# Replacements in a nanobody directed at the mouse Orc1 BAH domain

The starting design is a 124-residue nanobody modelled against helices and adjoining loops of the BAH domain of mouse origin recognition complex subunit 1 (Orc1). All structures and binding outcomes here are computed predictions, not measurements.

Target sequence: IHIKVGQFVLIQGEDNKKPYVAKLIELFQNGAEVPPKKCARVQWFVRFLEIPVSKRHLLGRSPPAQEIFWYDCSDWDNKINVETIIGPVQVVALAPEEVIPVDQKSEETLFVKLSWNKKDFAPLPPE

Starting design: EVQLVESGGGVVQPGGSLRLSCAASGFSISNYVMYWYRQAAGIERELIASIEVKGDTYYVDSVKGRFTISRDNSENTMYLQMNSLRAEDTGLYYCAALPEDPSYQEYYPTLFYWGQGTLVTVSS

Numbering is sequential along each chain, not by an antibody scheme. CDR3 supplies much of the interface: binder L98, L111 and F112 gather around target F48, while binder P99 and E100 make backbone hydrogen bonds to target R56. In CDR2, E52 rests against target V53 and S54, and Y58 against target H57. Framework residues Y37, L47 and W114 meet target R61, H57 and S62, respectively.

## Round 1: P102→K + F112→T

In CDR3, P102 lies against target L49, and F112 against target F48, S62 and P63. The P102→K + F112→T variant is dropped, as it is predicted to bind far worse than the starting design. No reliable binding pose emerges. Losing an aromatic ring and placing a charge near a leucine could each disrupt nonpolar packing.

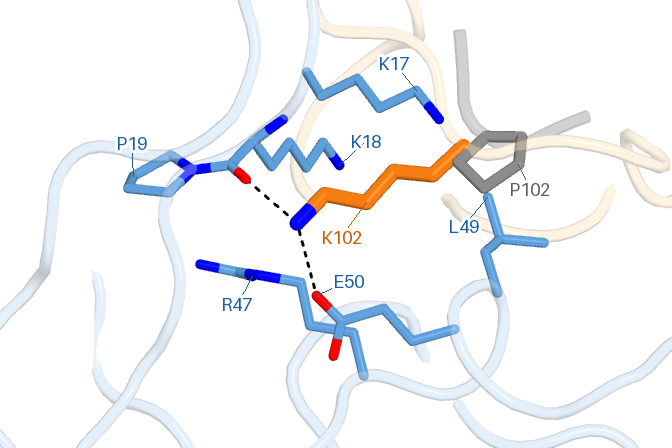
P102→K near target K18, L49 and E50, with the old side chain in gray, the new one in orange and target residues in blue. Only one of the repeated predictions is pictured each time, with dashes for its possible hydrogen bonds; a bond that most other predictions lack is treated as absent in the text.

## Round 2: E52→A

E52 of CDR2 contacts target V53 and S54. With alanine there, affinity is expected to decrease sharply, and the starting design remains the running best. The binder's placement becomes uncertain. Alanine is probably too short to cover this helical surface as glutamate does.

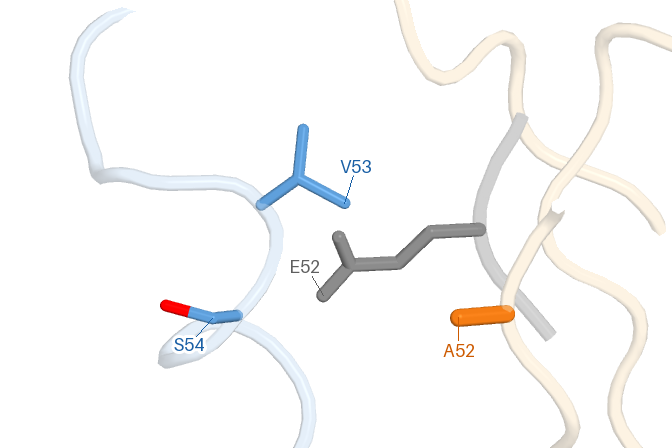
E52→A beside target V53 and S54.

## Round 3: L98→D + Q105→W

In CDR3, L98 touches target F48 and L49, and Q105 touches target K18 and L49. With both replacements introduced, predicted affinity falls steeply, and neither is kept. The complex has no well-defined arrangement. Burying a carboxylate against hydrophobic residues is a likely cost, although the bulky tryptophan may contribute.

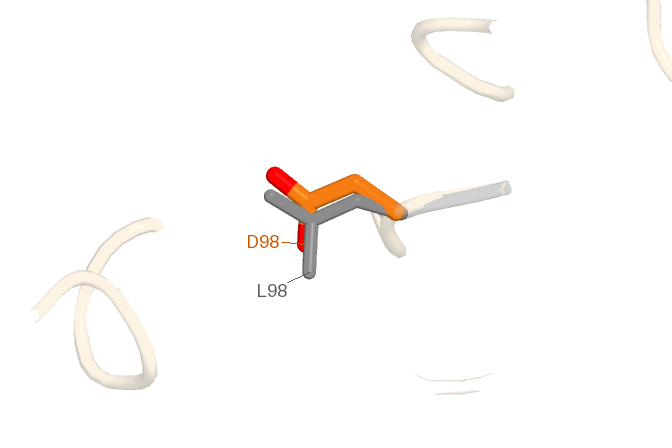
L98→D, with the old binder superimposed on the new pose and no target residue near enough to draw.

## Round 4: L98→M

Binder L98, which sits on target F48 and L49, is replaced alone. Modelled against the target, L98→M shows a loss in affinity and is discarded.

Methionine keeps those partners and also reaches target R56. Binder D101 gains a salt bridge to target K17, and binder Y104 meets target N16 and K18. However, binder Q105, P109 and F112 lose contact with target L49, Q104 and P63, respectively. The longer side chain seems to rearrange CDR3 at a cost that the new contacts do not repay.

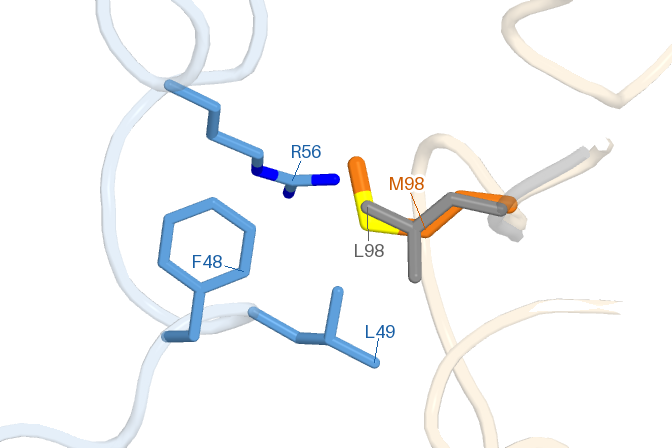
L98→M with target F48, L49 and R56.

## Round 5: V33→T

V33 in CDR1 only grazes target V53. The V33→T variant is predicted to bind better and becomes the running best. Threonine makes the same marginal contact, and binder P109 loses its packing with target Q104. A hydroxyl may suit the local environment, but the contacts do not explain the gain.

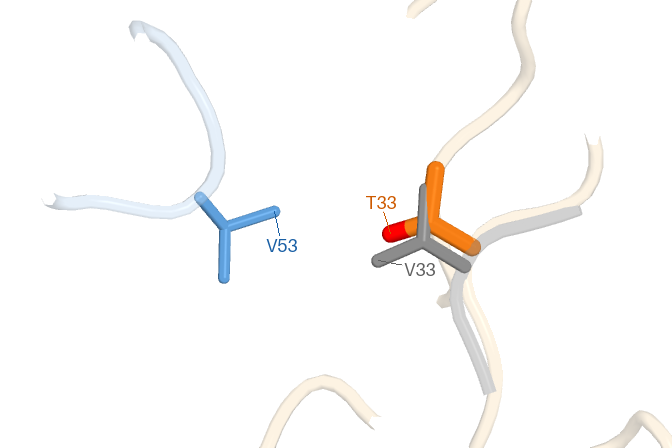
V33→T beside target V53.

## Round 6: T33→V + Y104→D + Q105→V

In the running best, T33 brushes target V53, while Y104 and Q105 of CDR3 have no consistent target partner. With these replacements, affinity is expected to decrease, so they are set aside.

Valine 33 remains marginal, and D104 and V105 find no stable contact. Binder L47, Y107 and Y108 gain contacts with target G60, L49 and K18, respectively, while binder E52 loses target V53. Undoing the previous round plausibly contributes, but its effect is not isolated here.

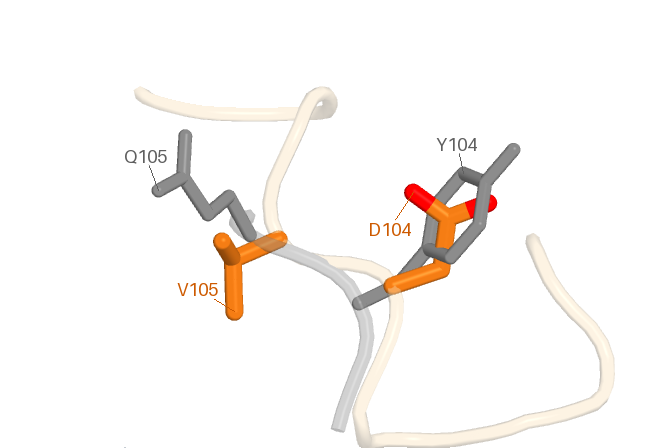
Q105→V and Y104→D, with no target residue within drawing range.

## Round 7: Y58→T + S103→N + E106→I

Y58 of CDR2 leans on target H57. In CDR3, S103 contacts target K17 and E106 skims target K18. Once the replacements are introduced, computed affinity falls far below that of the running best, which is retained. No dependable pose is found. Removing the ring beside the histidine, or the negative charge near the lysines, could be responsible.

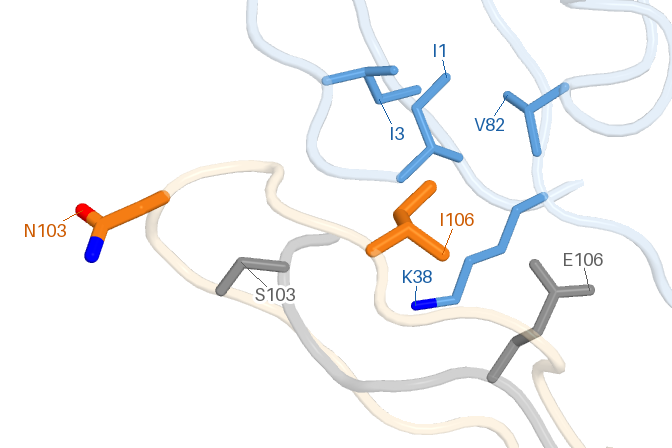
E106→I and S103→N, with the old binder overlaid on the new pose and target I1, I3, K38 and V82 shown.

## Round 8: Y58→H + F112→H

Binder Y58 covers target H57, and binder F112 fits against target F48, S62 and P63. Modelled against the target, the variant shows a large loss in affinity and is rejected. Its binding geometry is unresolved. Histidine is aromatic but smaller, and it may be too polar for one or both sites.

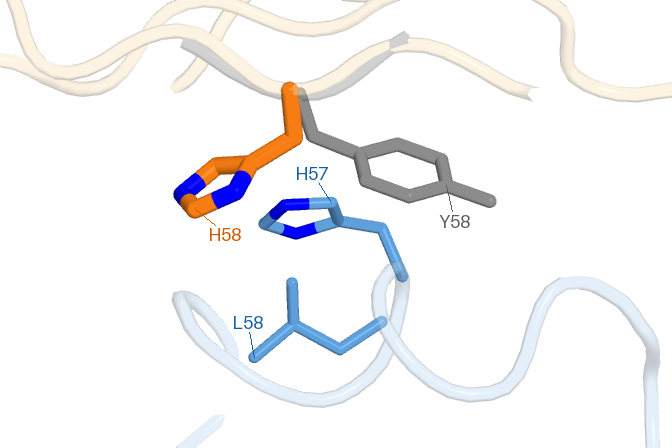
Y58→H near target H57 and L58, with the old binder superimposed on the new pose.

## Round 9: E52→D + P109→A

Binder E52 rests on target V53, and P109 of CDR3 lightly touches target A65 and Q66. The E52→D + P109→A variant is dropped, with far weaker predicted binding. The binder cannot be placed reliably. Aspartate preserves charge but shortens the side chain, so reach may matter, as round 2 suggests. An effect of P109→A cannot be excluded.

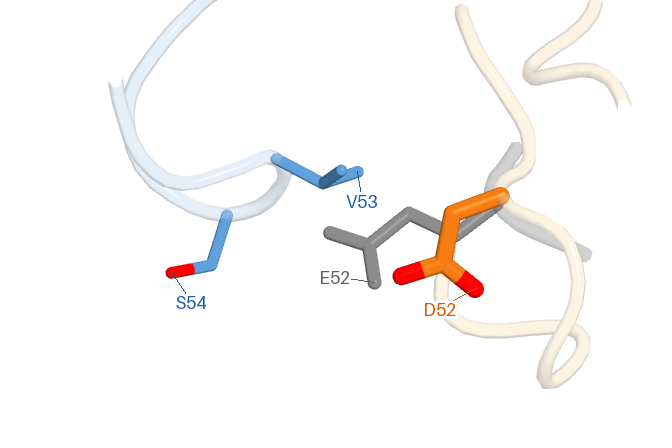
E52→D with target V53 and S54.

## Round 10: Q105→V + Y107→S + P109→G

Within CDR3, Q105 and Y107 lack steady partners, and P109 sits at the fringe of target A65 and Q66. With these replacements, affinity is expected to increase, and all are carried forward.

G109 forms a backbone-to-backbone hydrogen bond with target A65. V105 just reaches target N16 and K18, and S107 grazes target E107. Glycine has the amide hydrogen and flexibility that proline lacks, which may let the loop settle against the target. The gain nevertheless belongs to the set as a whole.

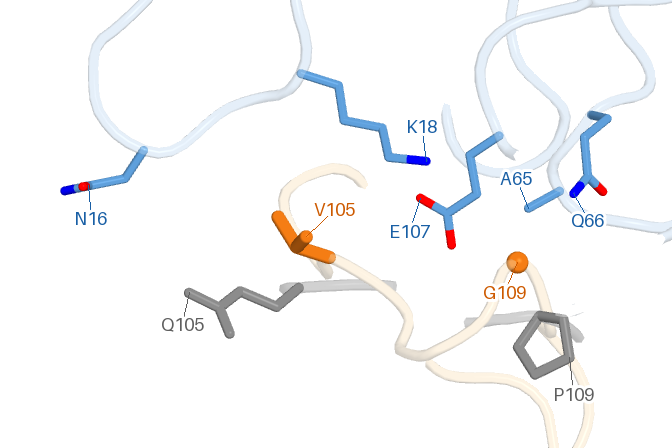
P109→G and Q105→V with target N16, K18, A65, Q66 and E107.

## Round 11: E52→T + Y58→L

These CDR2 residues contact target V53 and H57, respectively. With both replaced, predicted affinity falls sharply, and the round 10 design stays the running best. No trustworthy interface remains to inspect. Threonine may lack glutamate's reach, and leucine offers no flat ring to the histidine.

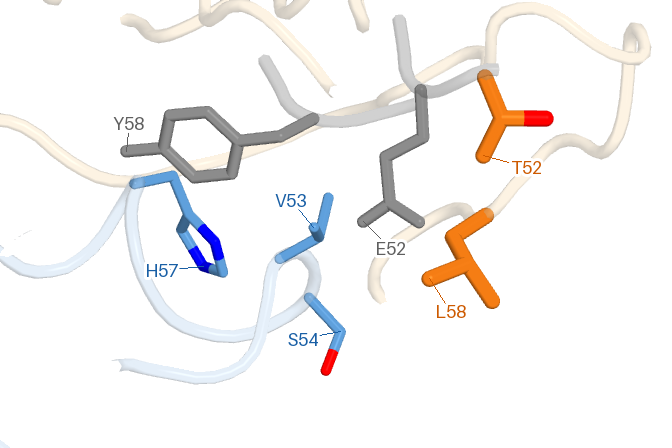
E52→T and Y58→L with target V53, S54 and H57.

## Round 12: L98→D + E100→W + G109→F

In CDR3, L98 contacts target F48 and L49, E100 meets target V53 and R56, and G109 bonds to the backbone of target A65. The variant shows a large computed loss in affinity and is not kept. Its pose is indeterminate. Aspartate again replaces a hydrophobic contact, and either large aromatic residue could crowd a backbone hydrogen bond.

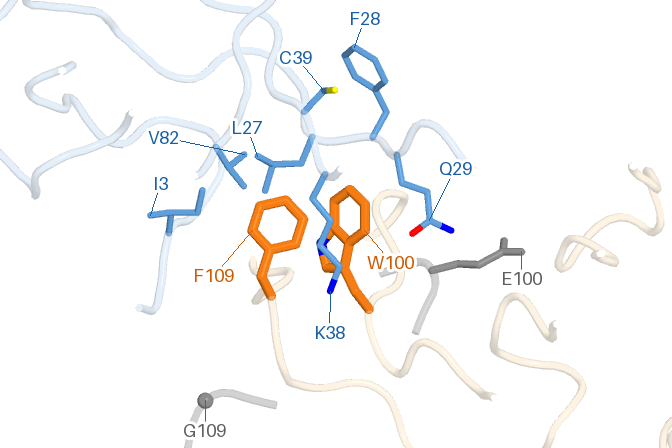
G109→F and E100→W, with the old binder overlaid on the new pose and target residues including L27, F28 and K38 shown.

## Round 13: Y58→T + L111→M

Binder Y58 contacts target H57, while L111 of CDR3 nestles among target F48, L49, P64 and A65. The Y58→T + L111→M variant is predicted to bind far worse and is dropped. No clear docking arrangement results. Y58→T, shared with round 7, is a plausible cause, although methionine may also fit the leucine site poorly.

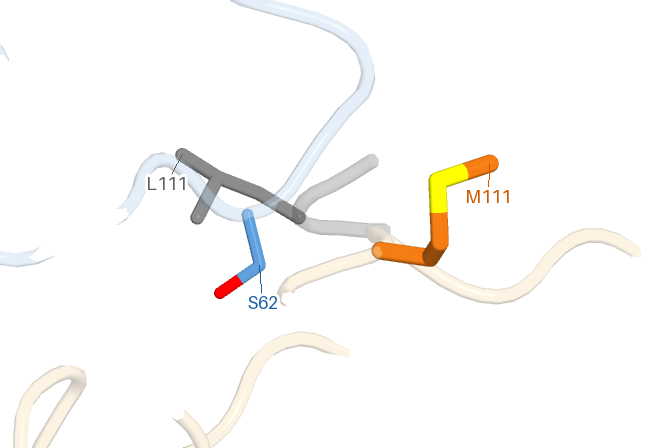
L111→M near target S62, with the old binder superimposed on the new pose.

## Round 14: N31→Y + T110→Q

N31 in CDR1 makes no sustained target contact, and T110 in CDR3 only brushes target A65. With this pair, affinity is expected to increase, and the variant becomes the running best. Neither new residue holds a stable contact, so the interface offers no direct explanation. An effect on loop shape is possible.

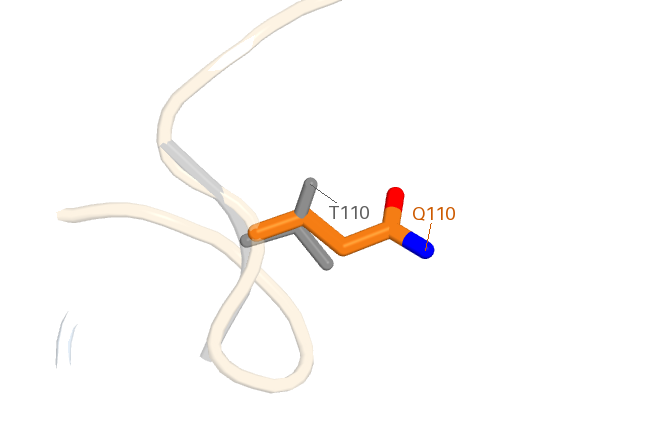
T110→Q, with no target residue close enough to show.

## Round 15: E100→Y

E100 of CDR3 lies against target V53 and makes a backbone hydrogen bond to target R56. With tyrosine introduced, predicted affinity falls steeply, so glutamate stays. The binder has no settled pose. The ring may be too bulky, or the negative charge near the arginine may be needed.

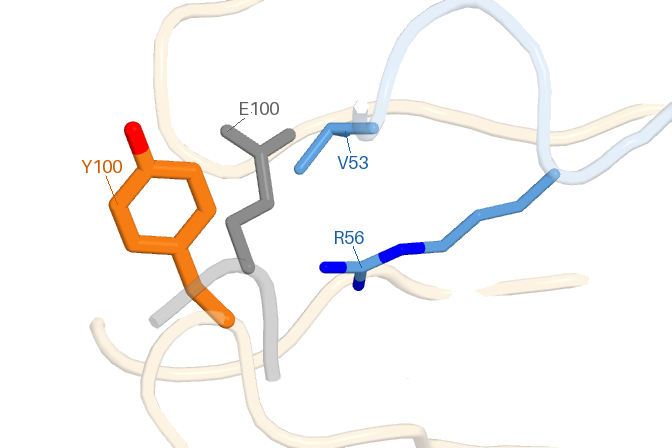
E100→Y with target V53 and R56.

## Round 16: E100→F

The same glutamate, next to target V53 and R56, becomes phenylalanine. Modelled against the target, E100→F shows a large loss in affinity and is discarded. Placement is again unreliable. This suggests that bulk or lost charge, rather than tyrosine's hydroxyl, underlies both results.

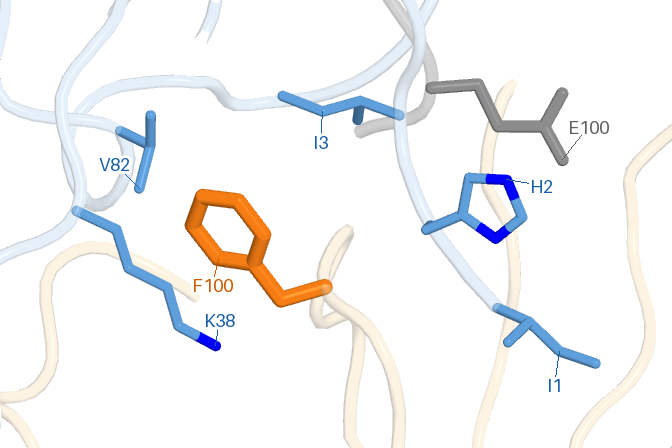
E100→F, with the old binder overlaid on the new pose and target I1, H2, I3, K38 and V82 shown.

## The resulting design

The overall best is the round 14 design, carrying N31→Y + V33→T + Q105→V + Y107→S + P109→G + T110→Q. It is predicted to bind far better than the start, with a confidently modelled interface.

Final design: EVQLVESGGGVVQPGGSLRLSCAASGFSISYYTMYWYRQAAGIERELIASIEVKGDTYYVDSVKGRFTISRDNSENTMYLQMNSLRAEDTGLYYCAALPEDPSYVESYGQLFYWGQGTLVTVSS

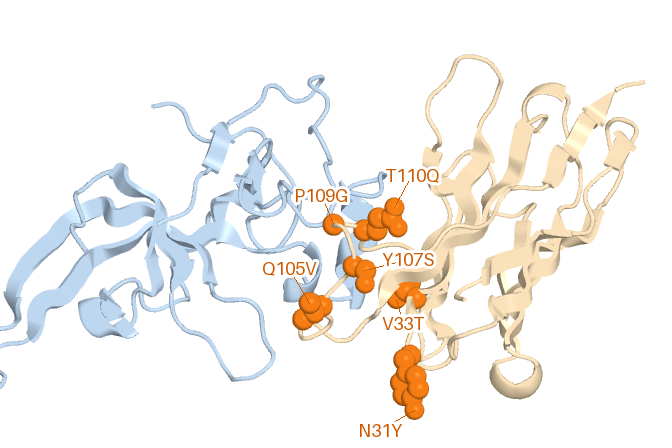
The final complex, with the target in pale blue, the binder in pale orange and side chains that differ from the start as orange spheres.

## What the target wants from a binder

The predictions favor a hydrophobic CDR3 core of L98, L111 and F112 over target F48, L49 and the S62 to A65 loop. Shape appears to matter, since even methionine at binder position 98 lowers predicted affinity. Along the helical surface at target V53, R56 and H57, they favor glutamate at binder positions 52 and 100 and tyrosine at 58. Single replacements support the preferences at 52, 98 and 100, whereas those at 58, 111 and 112 rest on combined changes.

Around this core, binder G109 bonds to the backbone of target A65, and binder E106 forms a salt bridge with target K18. Binder S103 and Y104 contact target K17 and L49, respectively, while framework Y37, L47 and W114 support the stretch from target H57 to S62.

The predicted gains all come from positions with little or no target contact when replaced, including threonine at 33 and the set containing glycine at 109. The predictions therefore favor refining the periphery while avoiding shorter side chains at 52, aromatic rings at 100, loss of tyrosine at 58, and polar or charged residues in the hydrophobic core.